# A nanobody against a DUF3717 protein, change by change

The surface this nanobody covers on its target, a DUF3717 domain-containing protein, is mostly helical. It mixes valines, isoleucines and a tyrosine with charged and polar side chains. All structures and binding outcomes here are computer predictions, not measurements.

The target sequence: MNQPDSSAPVPPDAVSIAEIEAAINVWRNRSPAPTGPDELLVLCAEARVLADVYGVMIVSCSTSVPRSSLTATQAAALLGART

The starting binder: AVQLQASGGGFVQPGGSLRLSCAASGFTFSDFSMGWFRQAPGKEREFVSYISGFEGGAYYEDSVKGRFTISRDNSKNTVYLQMNSLRAEDTATYYCAAIRIDLRTLRVTIYWGQGTQVTVSS

Residues are numbered sequentially along each chain, not by an antibody scheme. At the start, the binder's CDR2 loop lies along the target from Arg48 to Val59, its CDR3 loop reaches across to target Glu21, Ile24 and Arg28, and its framework residues Phe37 and Phe47 meet target Val59. Each variant is made from the best design so far, the current lead.

1. Binder Arg104, in CDR3, only grazes target Arg28. Does Arg104→Gln sacrifice binding strength? No, predicted strength is about the same, and the lead stays as it is. Glutamine brushes Arg28 just as lightly, which suggests that the positive charge here matters little.

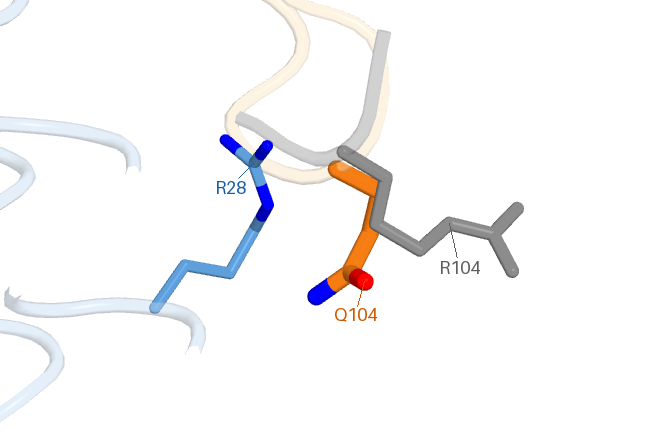
Arg104→Gln beside target Arg28, with the old side chain in gray, the new one in orange and target residues in blue. Only one of the repeated predictions is pictured each time, with dashes for its possible hydrogen bonds; the description keeps to bonds found in a majority of the models.

2. Binder Ser33 skims target Asp52, binder Ser52 hydrogen-bonds to it, and binder Gly53 has no steady partner. In CDR3, Leu103 touches target Arg48 and makes a backbone hydrogen bond to target Arg28. Is binding up, down or flat after Ser33→Tyr, Ser52→Ile, Gly53→Tyr and Leu103→Val? Down, in the prediction. Tyr33 now hydrogen-bonds to Asp52, Ile52 merely rests against it, and Tyr53 finds no lasting contact. Val103 trades the leucine's contacts for target Leu43. The shorter side chain may contribute, but these changes cannot be judged separately.

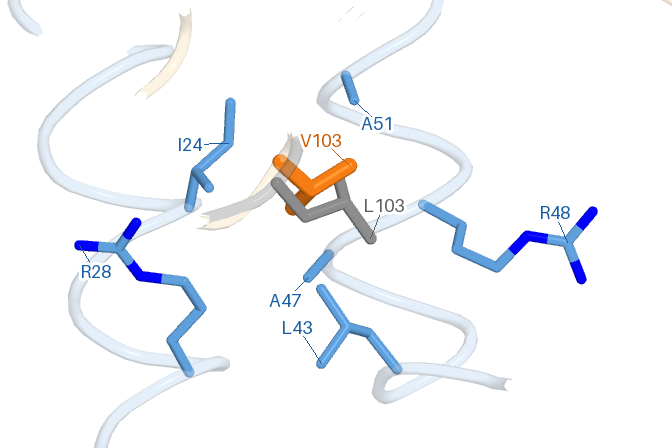
Leu103→Val among target Ile24, Arg28, Leu43, Arg48 and Ala51.

3. Binder Ser52, in CDR2, both touches and hydrogen-bonds to target Asp52. How would binding shift if the binder took on Ser52→Thr? It would probably not shift, by the model's account, so serine stays. Threonine keeps the contact without the hydrogen bond, suggesting that this particular bond is dispensable.

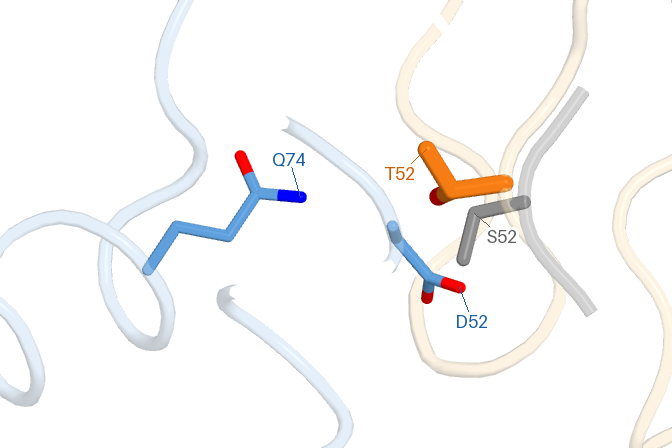
Ser52→Thr near target Asp52 and Gln74.

4. Along CDR2, Ser52 bonds to target Asp52, Phe54 leans on target Arg48, Glu55 meets target Val49, and Tyr59 touches target Val56 while hydrogen-bonding to target Gln74. Is the variant with Ser52→His, Phe54→Tyr, Glu55→Lys and Tyr59→Leu an improvement or a regression? A predicted regression. The binder's new Tyr54 spreads over target Ala45, Arg48 and Val49, but Lys55 has no steady contact, and His52 and Leu59 lack their predecessors' hydrogen bonds. Together, those losses may outweigh the tyrosine's wider reach.

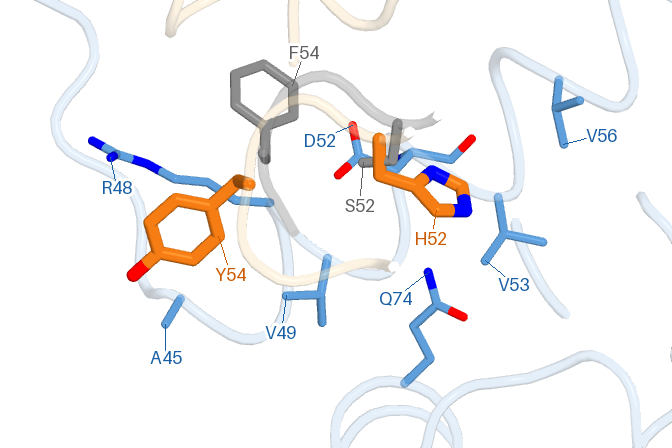
Phe54→Tyr and Ser52→His, with target residues including Ala45, Arg48, Val49 and Asp52.

5. Binder Glu55 touches target Val49, binder Gly57 has no steady contact, and binder Arg104 grazes target Arg28. In CDR3, Leu106 sits against target Glu21, Ile24 and Tyr54. Do Glu55→Gly, Gly57→Arg, Arg104→Ser and Leu106→Phe sacrifice binding strength? No, predicted strength improves, and this becomes the current lead. Phe106 keeps the leucine's partners, adds target Asn25 and makes a backbone hydrogen bond to target Tyr54. Arg57 reaches target Thr71, Gly55 lets go of Val49, and Ser104 remains marginal. A broad ring filling more of this patch is a plausible explanation, though it is not tested alone.

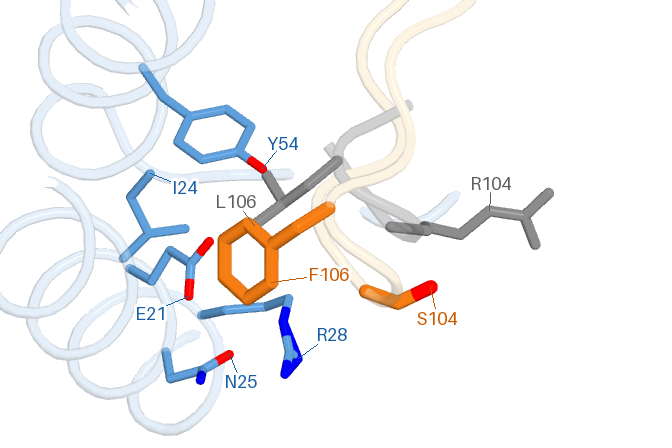
Leu106→Phe and Arg104→Ser against target Glu21, Ile24, Asn25, Arg28 and Tyr54.

6. Binder Ile101, in CDR3, lies against target Tyr54. Up, down or flat: where does binding go after Ile101→Thr? Down, as modelled. Threonine still touches the tyrosine, so the contacts alone do not explain the drop. A smaller, more polar side chain may simply be a poorer neighbor for an aromatic ring.

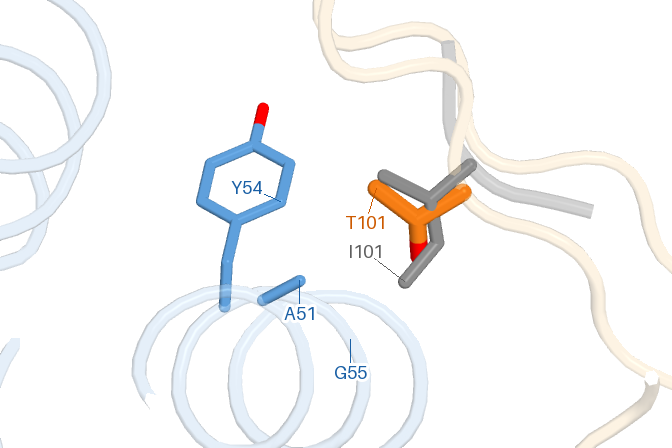
Ile101→Thr beside target Ala51, Tyr54 and Gly55.

7. In the current lead, binder Leu103 nestles among target Ile24, Leu43 and Ala51, with its backbone hydrogen bond to target Arg28. How would binding shift with Leu103→Ile? It is predicted to weaken. Isoleucine touches Ile24 and Arg28 but loses the bond, along with Leu43 and Ala51, and binder Ile101 slips off target Tyr54. Leucine and isoleucine are the same size, so the likely problem is shape: isoleucine branches right next to the backbone.

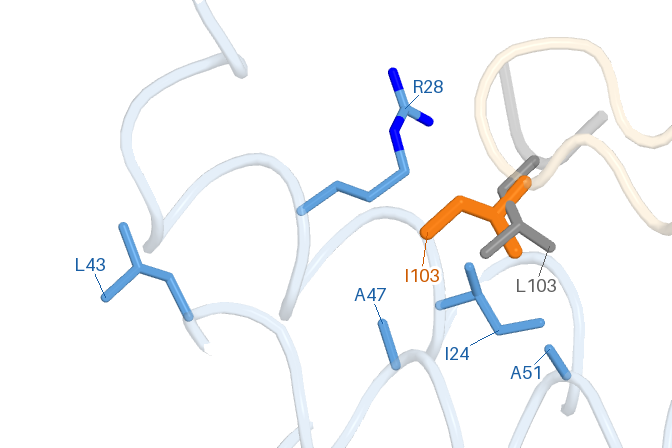
Leu103→Ile among target Ile24, Arg28, Leu43, Ala47 and Ala51.

8. Binder Val108, in CDR3, contacts target Tyr54 and Ile58. Is Val108→Asp an improvement or a regression over the current lead? An improvement in computed binding, and it is carried forward. Aspartate gives up Ile58 but stays against the tyrosine and hydrogen-bonds to it, while binder Phe54 gains target Ala51. A tyrosine hydroxyl is a good donor for a carboxylate, which may be why a charged residue outdoes a greasy one here.

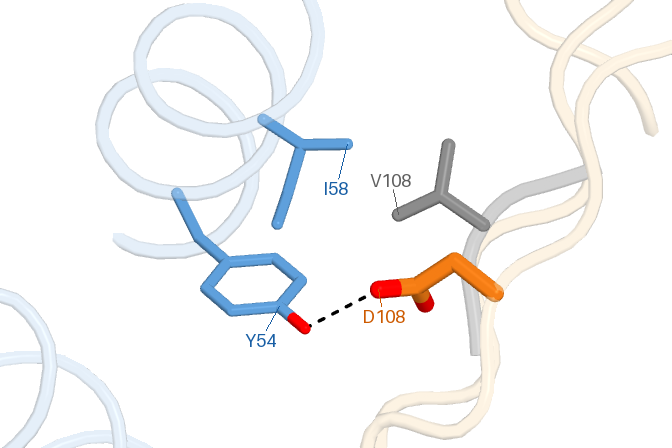
Val108→Asp beside target Tyr54 and Ile58.

9. Binder Gly55 now skims target Arg48, and binder Arg57 forms a salt bridge with target Asp52. Do Gly55→Trp and Arg57→Val sacrifice binding strength? Yes, predicted strength falls. Tryptophan settles against Arg48, but valine cannot replace the salt bridge. Binder Asp108 also loses target Tyr54, and binder Phe54 loses target Ala51. The added bulk apparently fails to make up for these losses.

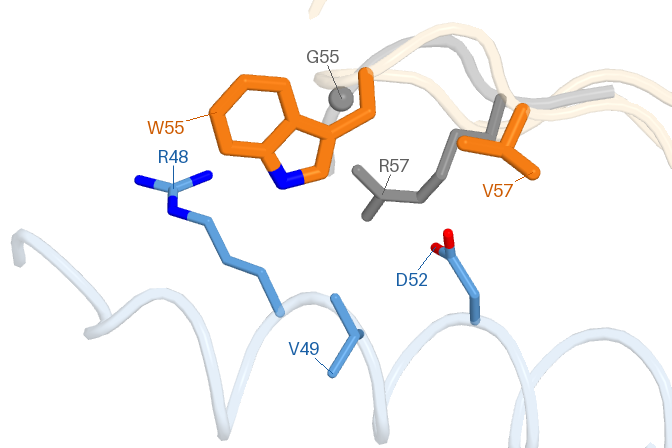
Gly55→Trp and Arg57→Val near target Arg48, Val49 and Asp52.

10. The lead still has Gly55 at the edge of target Arg48 and Arg57 paired with target Asp52. Is binding up, down or flat after Gly55→Thr and Arg57→Gly? Up, the model predicts, making this the current lead. The salt bridge disappears, but Thr55 fits against target Arg48, Val49 and Asp52 and hydrogen-bonds to the aspartate. The bridge thus seems replaceable when another residue engages Asp52 at close range.

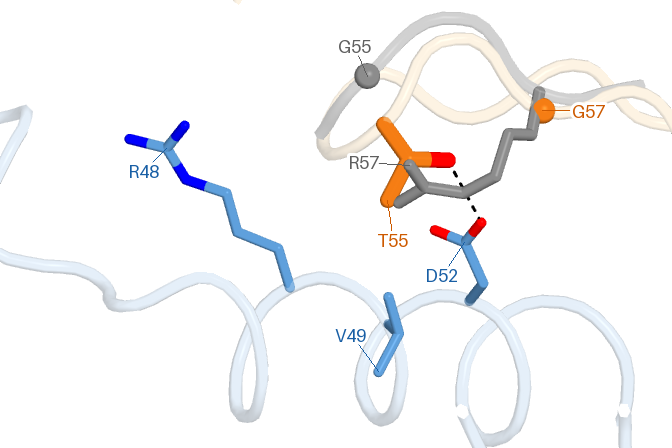
Gly55→Thr and Arg57→Gly near target Arg48, Val49 and Asp52.

11. Binder Tyr50 covers target Gly55, Val56 and Val59, while binder Phe54 meets target Leu43, Arg48 and Ala51. Binder Gly57 brushes target Asp52, and binder Phe106 spans target Glu21, Ile24, Asn25 and Tyr54. How would binding shift with Tyr50→Arg, Phe54→Ser, Gly57→Pro and Phe106→Asn? It is expected to weaken greatly. The model cannot place this binder reliably, so there are no new contacts to interpret. Stripping aromatic rings from several patches at once probably removes too much nonpolar surface.

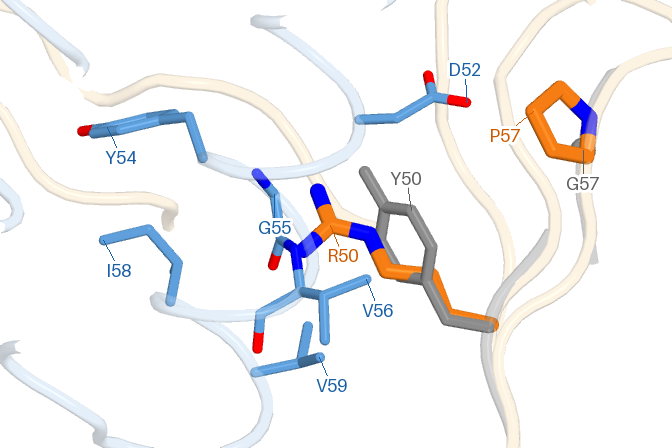
Tyr50→Arg and Gly57→Pro laid onto the lead's pose, near target Asp52, Gly55, Val56 and Val59.

12. Binder Phe54 rests on target Leu43, Arg48 and Ala51, and binder Phe106 on the patch around target Ile24 and Tyr54. Is Phe54→Ser with Phe106→Asn an improvement or a regression? A large predicted regression. Both small polar replacements make only glancing contact, and binder Leu103 and Asp108 lose their hydrogen bonds. Even with binder Tyr50 intact, losing this pair of rings is costly, perhaps because they also hold their neighbors in position.

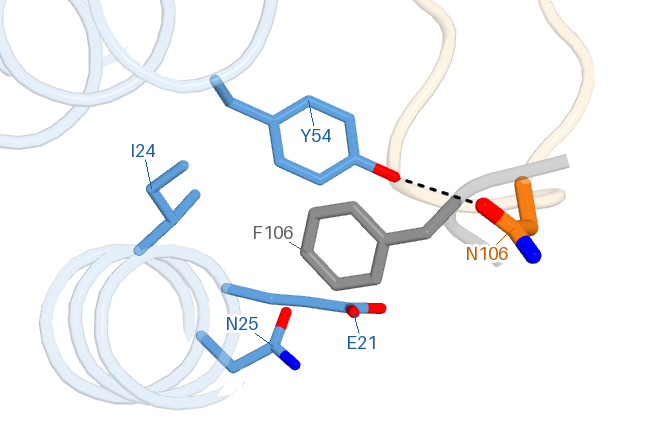
Phe106→Asn facing target Glu21, Ile24, Asn25 and Tyr54.

13. The ring of binder Phe54 reaches target Leu43 and Ala51 as well as Arg48. Does Phe54→Val on its own sacrifice binding strength? Yes, modelled strength drops. Valine keeps Arg48 and adds a backbone hydrogen bond to it, but no longer meets Leu43 or Ala51. Being hydrophobic seems insufficient here without the ring's reach.

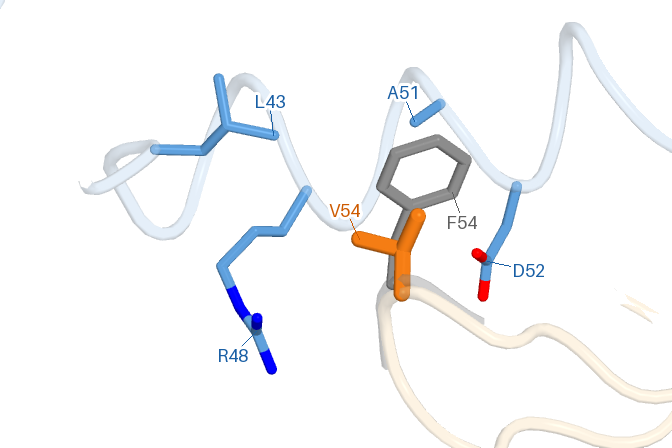
Phe54→Val among target Leu43, Arg48, Ala51 and Asp52.

14. Binder Thr55 engages target Arg48, Val49 and Asp52, and binder Phe106 links target Tyr54 with Glu21, Ile24 and Asn25. Up, down or flat after Thr55→Asn and Phe106→Asn? Predicted binding is far down. Asn55 retains Val49 and has a backbone hydrogen bond to Asp52, while Asn106 keeps only Glu21. Binder Asp108 also parts from target Tyr54. A loosened hold on that tyrosine is a likely cause, although either change could contribute.

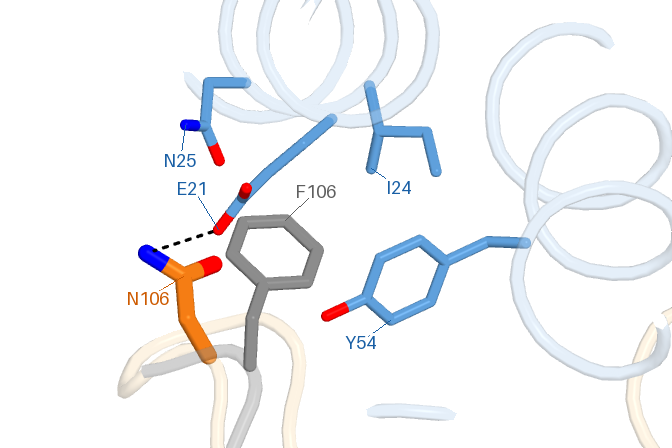
Phe106→Asn with target Glu21, Ile24, Asn25 and Tyr54.

15. In CDR3, Ile99 touches target Val59, and Phe106 has both contact and a backbone hydrogen bond with target Tyr54. How would binding shift if the binder took on Ile99→Gln and Phe106→Pro? It would weaken sharply, according to the prediction. Gln99 only skims the surface, Pro106 has no steady contact, and binder Asp108 again loses the tyrosine. Proline lacks both an aromatic ring and a backbone NH, and it may distort the loop as well.

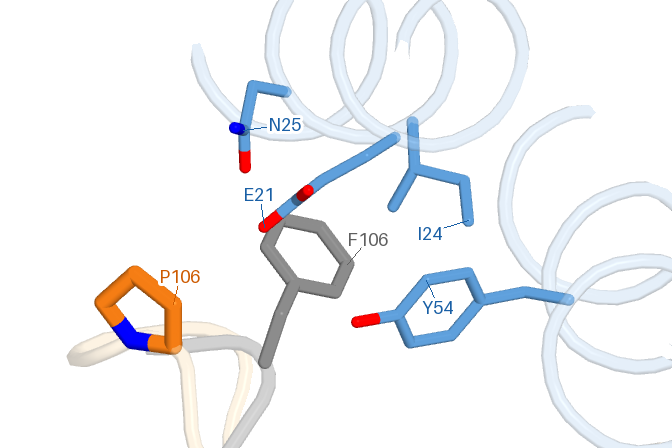
Phe106→Pro facing target Glu21, Ile24, Asn25 and Tyr54.

16. Binder Thr55 hydrogen-bonds to target Asp52, while binder Leu103 touches target Ile24, Leu43 and Ala51 and bonds to Arg28. Is Thr55→Val with Leu103→Val an improvement or a regression? A regression in computed binding. Val55 keeps threonine's neighbors but, lacking a hydroxyl, bonds to Asp52 through the backbone. Val103 loses Ala51 and the Arg28 bond. This echoes the isoleucine variant, suggesting that early branching suits position 103 poorly, though the missing hydroxyl may matter too.

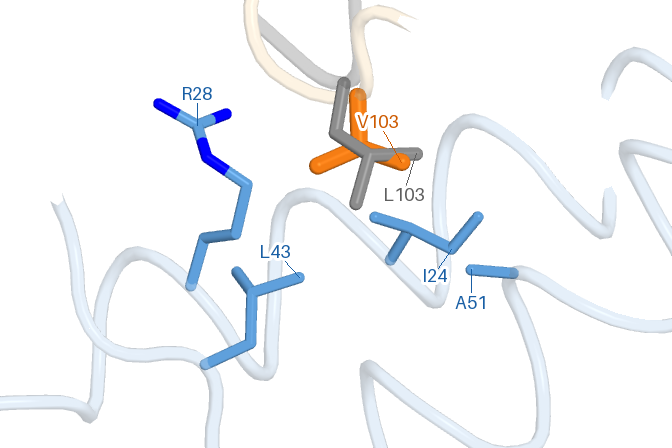
Leu103→Val among target Ile24, Arg28, Leu43 and Ala51.

17. Binder Gly57 lies just within reach of target Asp52, and binder Phe106 covers target Glu21, Ile24, Asn25 and Tyr54. Do Gly57→Leu and Phe106→Ser sacrifice binding strength? Yes, predicted strength declines. Leu57 adds no firm contact, Ser106 leaves the patch and merely brushes target Asn2, and binder Leu103 loses target Ala51. The missing ring is the likelier cause, though the contacts do not show why this drop is milder than in the other variants that replace Phe106.

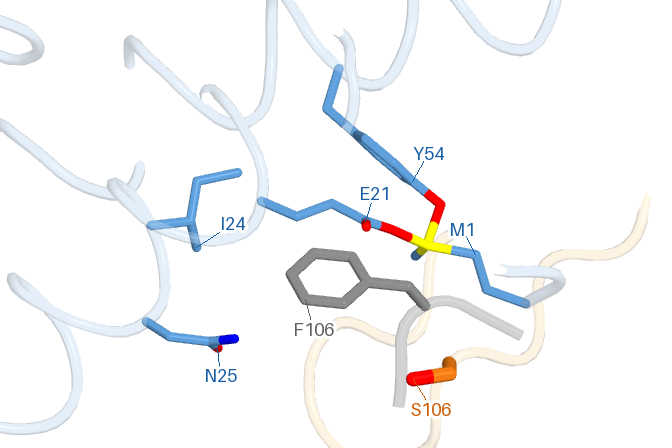
Phe106→Ser with target Met1, Glu21, Ile24, Asn25 and Tyr54.

The best design overall is variant 10, predicted to bind far better than the start, with a confidently modelled interface. It differs from the start by Glu55→Thr, Arg104→Ser, Leu106→Phe and Val108→Asp, position 57 having returned to glycine.

Its sequence: AVQLQASGGGFVQPGGSLRLSCAASGFTFSDFSMGWFRQAPGKEREFVSYISGFTGGAYYEDSVKGRFTISRDNSKNTVYLQMNSLRAEDTATYYCAAIRIDLSTFRDTIYWGQGTQVTVSS

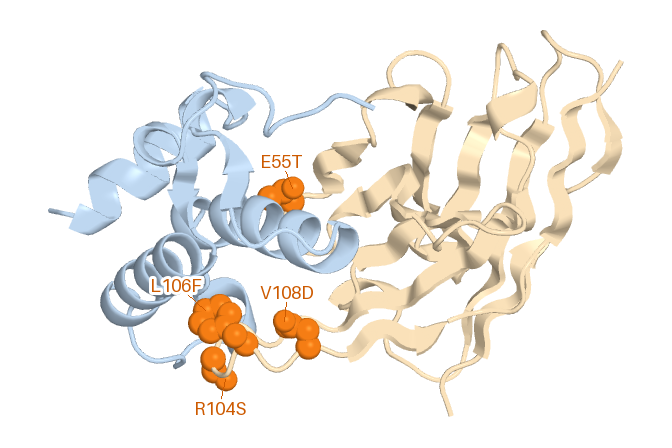
The final complex, with the target in pale blue, the binder in pale orange and the side chains that differ from the start as orange spheres.

For this target, the predictions favor well-shaped hydrophobic side chains with hydrogen bonds beside them. In the binder's CDR3, that means phenylalanine at 106 against target Ile24 and Tyr54, leucine at 103 among target Ile24, Leu43 and Ala51, and isoleucine at 101, with aspartate at 108 bonding to target Tyr54. Single changes support the choices at 101, 103 and 108, while the case for Phe106 is consistent but rests on combined changes.

In CDR2, they favor phenylalanine at 54 to reach target Leu43 and Ala51, and threonine at 55, paired with glycine at 57, to engage target Asp52. Binder Phe37, Phe47, Tyr50, Tyr59 and Ile99 cover the area around target Val56 and Val59, though none is tested alone. Binder positions 52 and 104 tolerate modest changes. The predictions argue against small polar residues or proline at 106, smaller side chains at 54, threonine at 101, and isoleucine or valine at 103.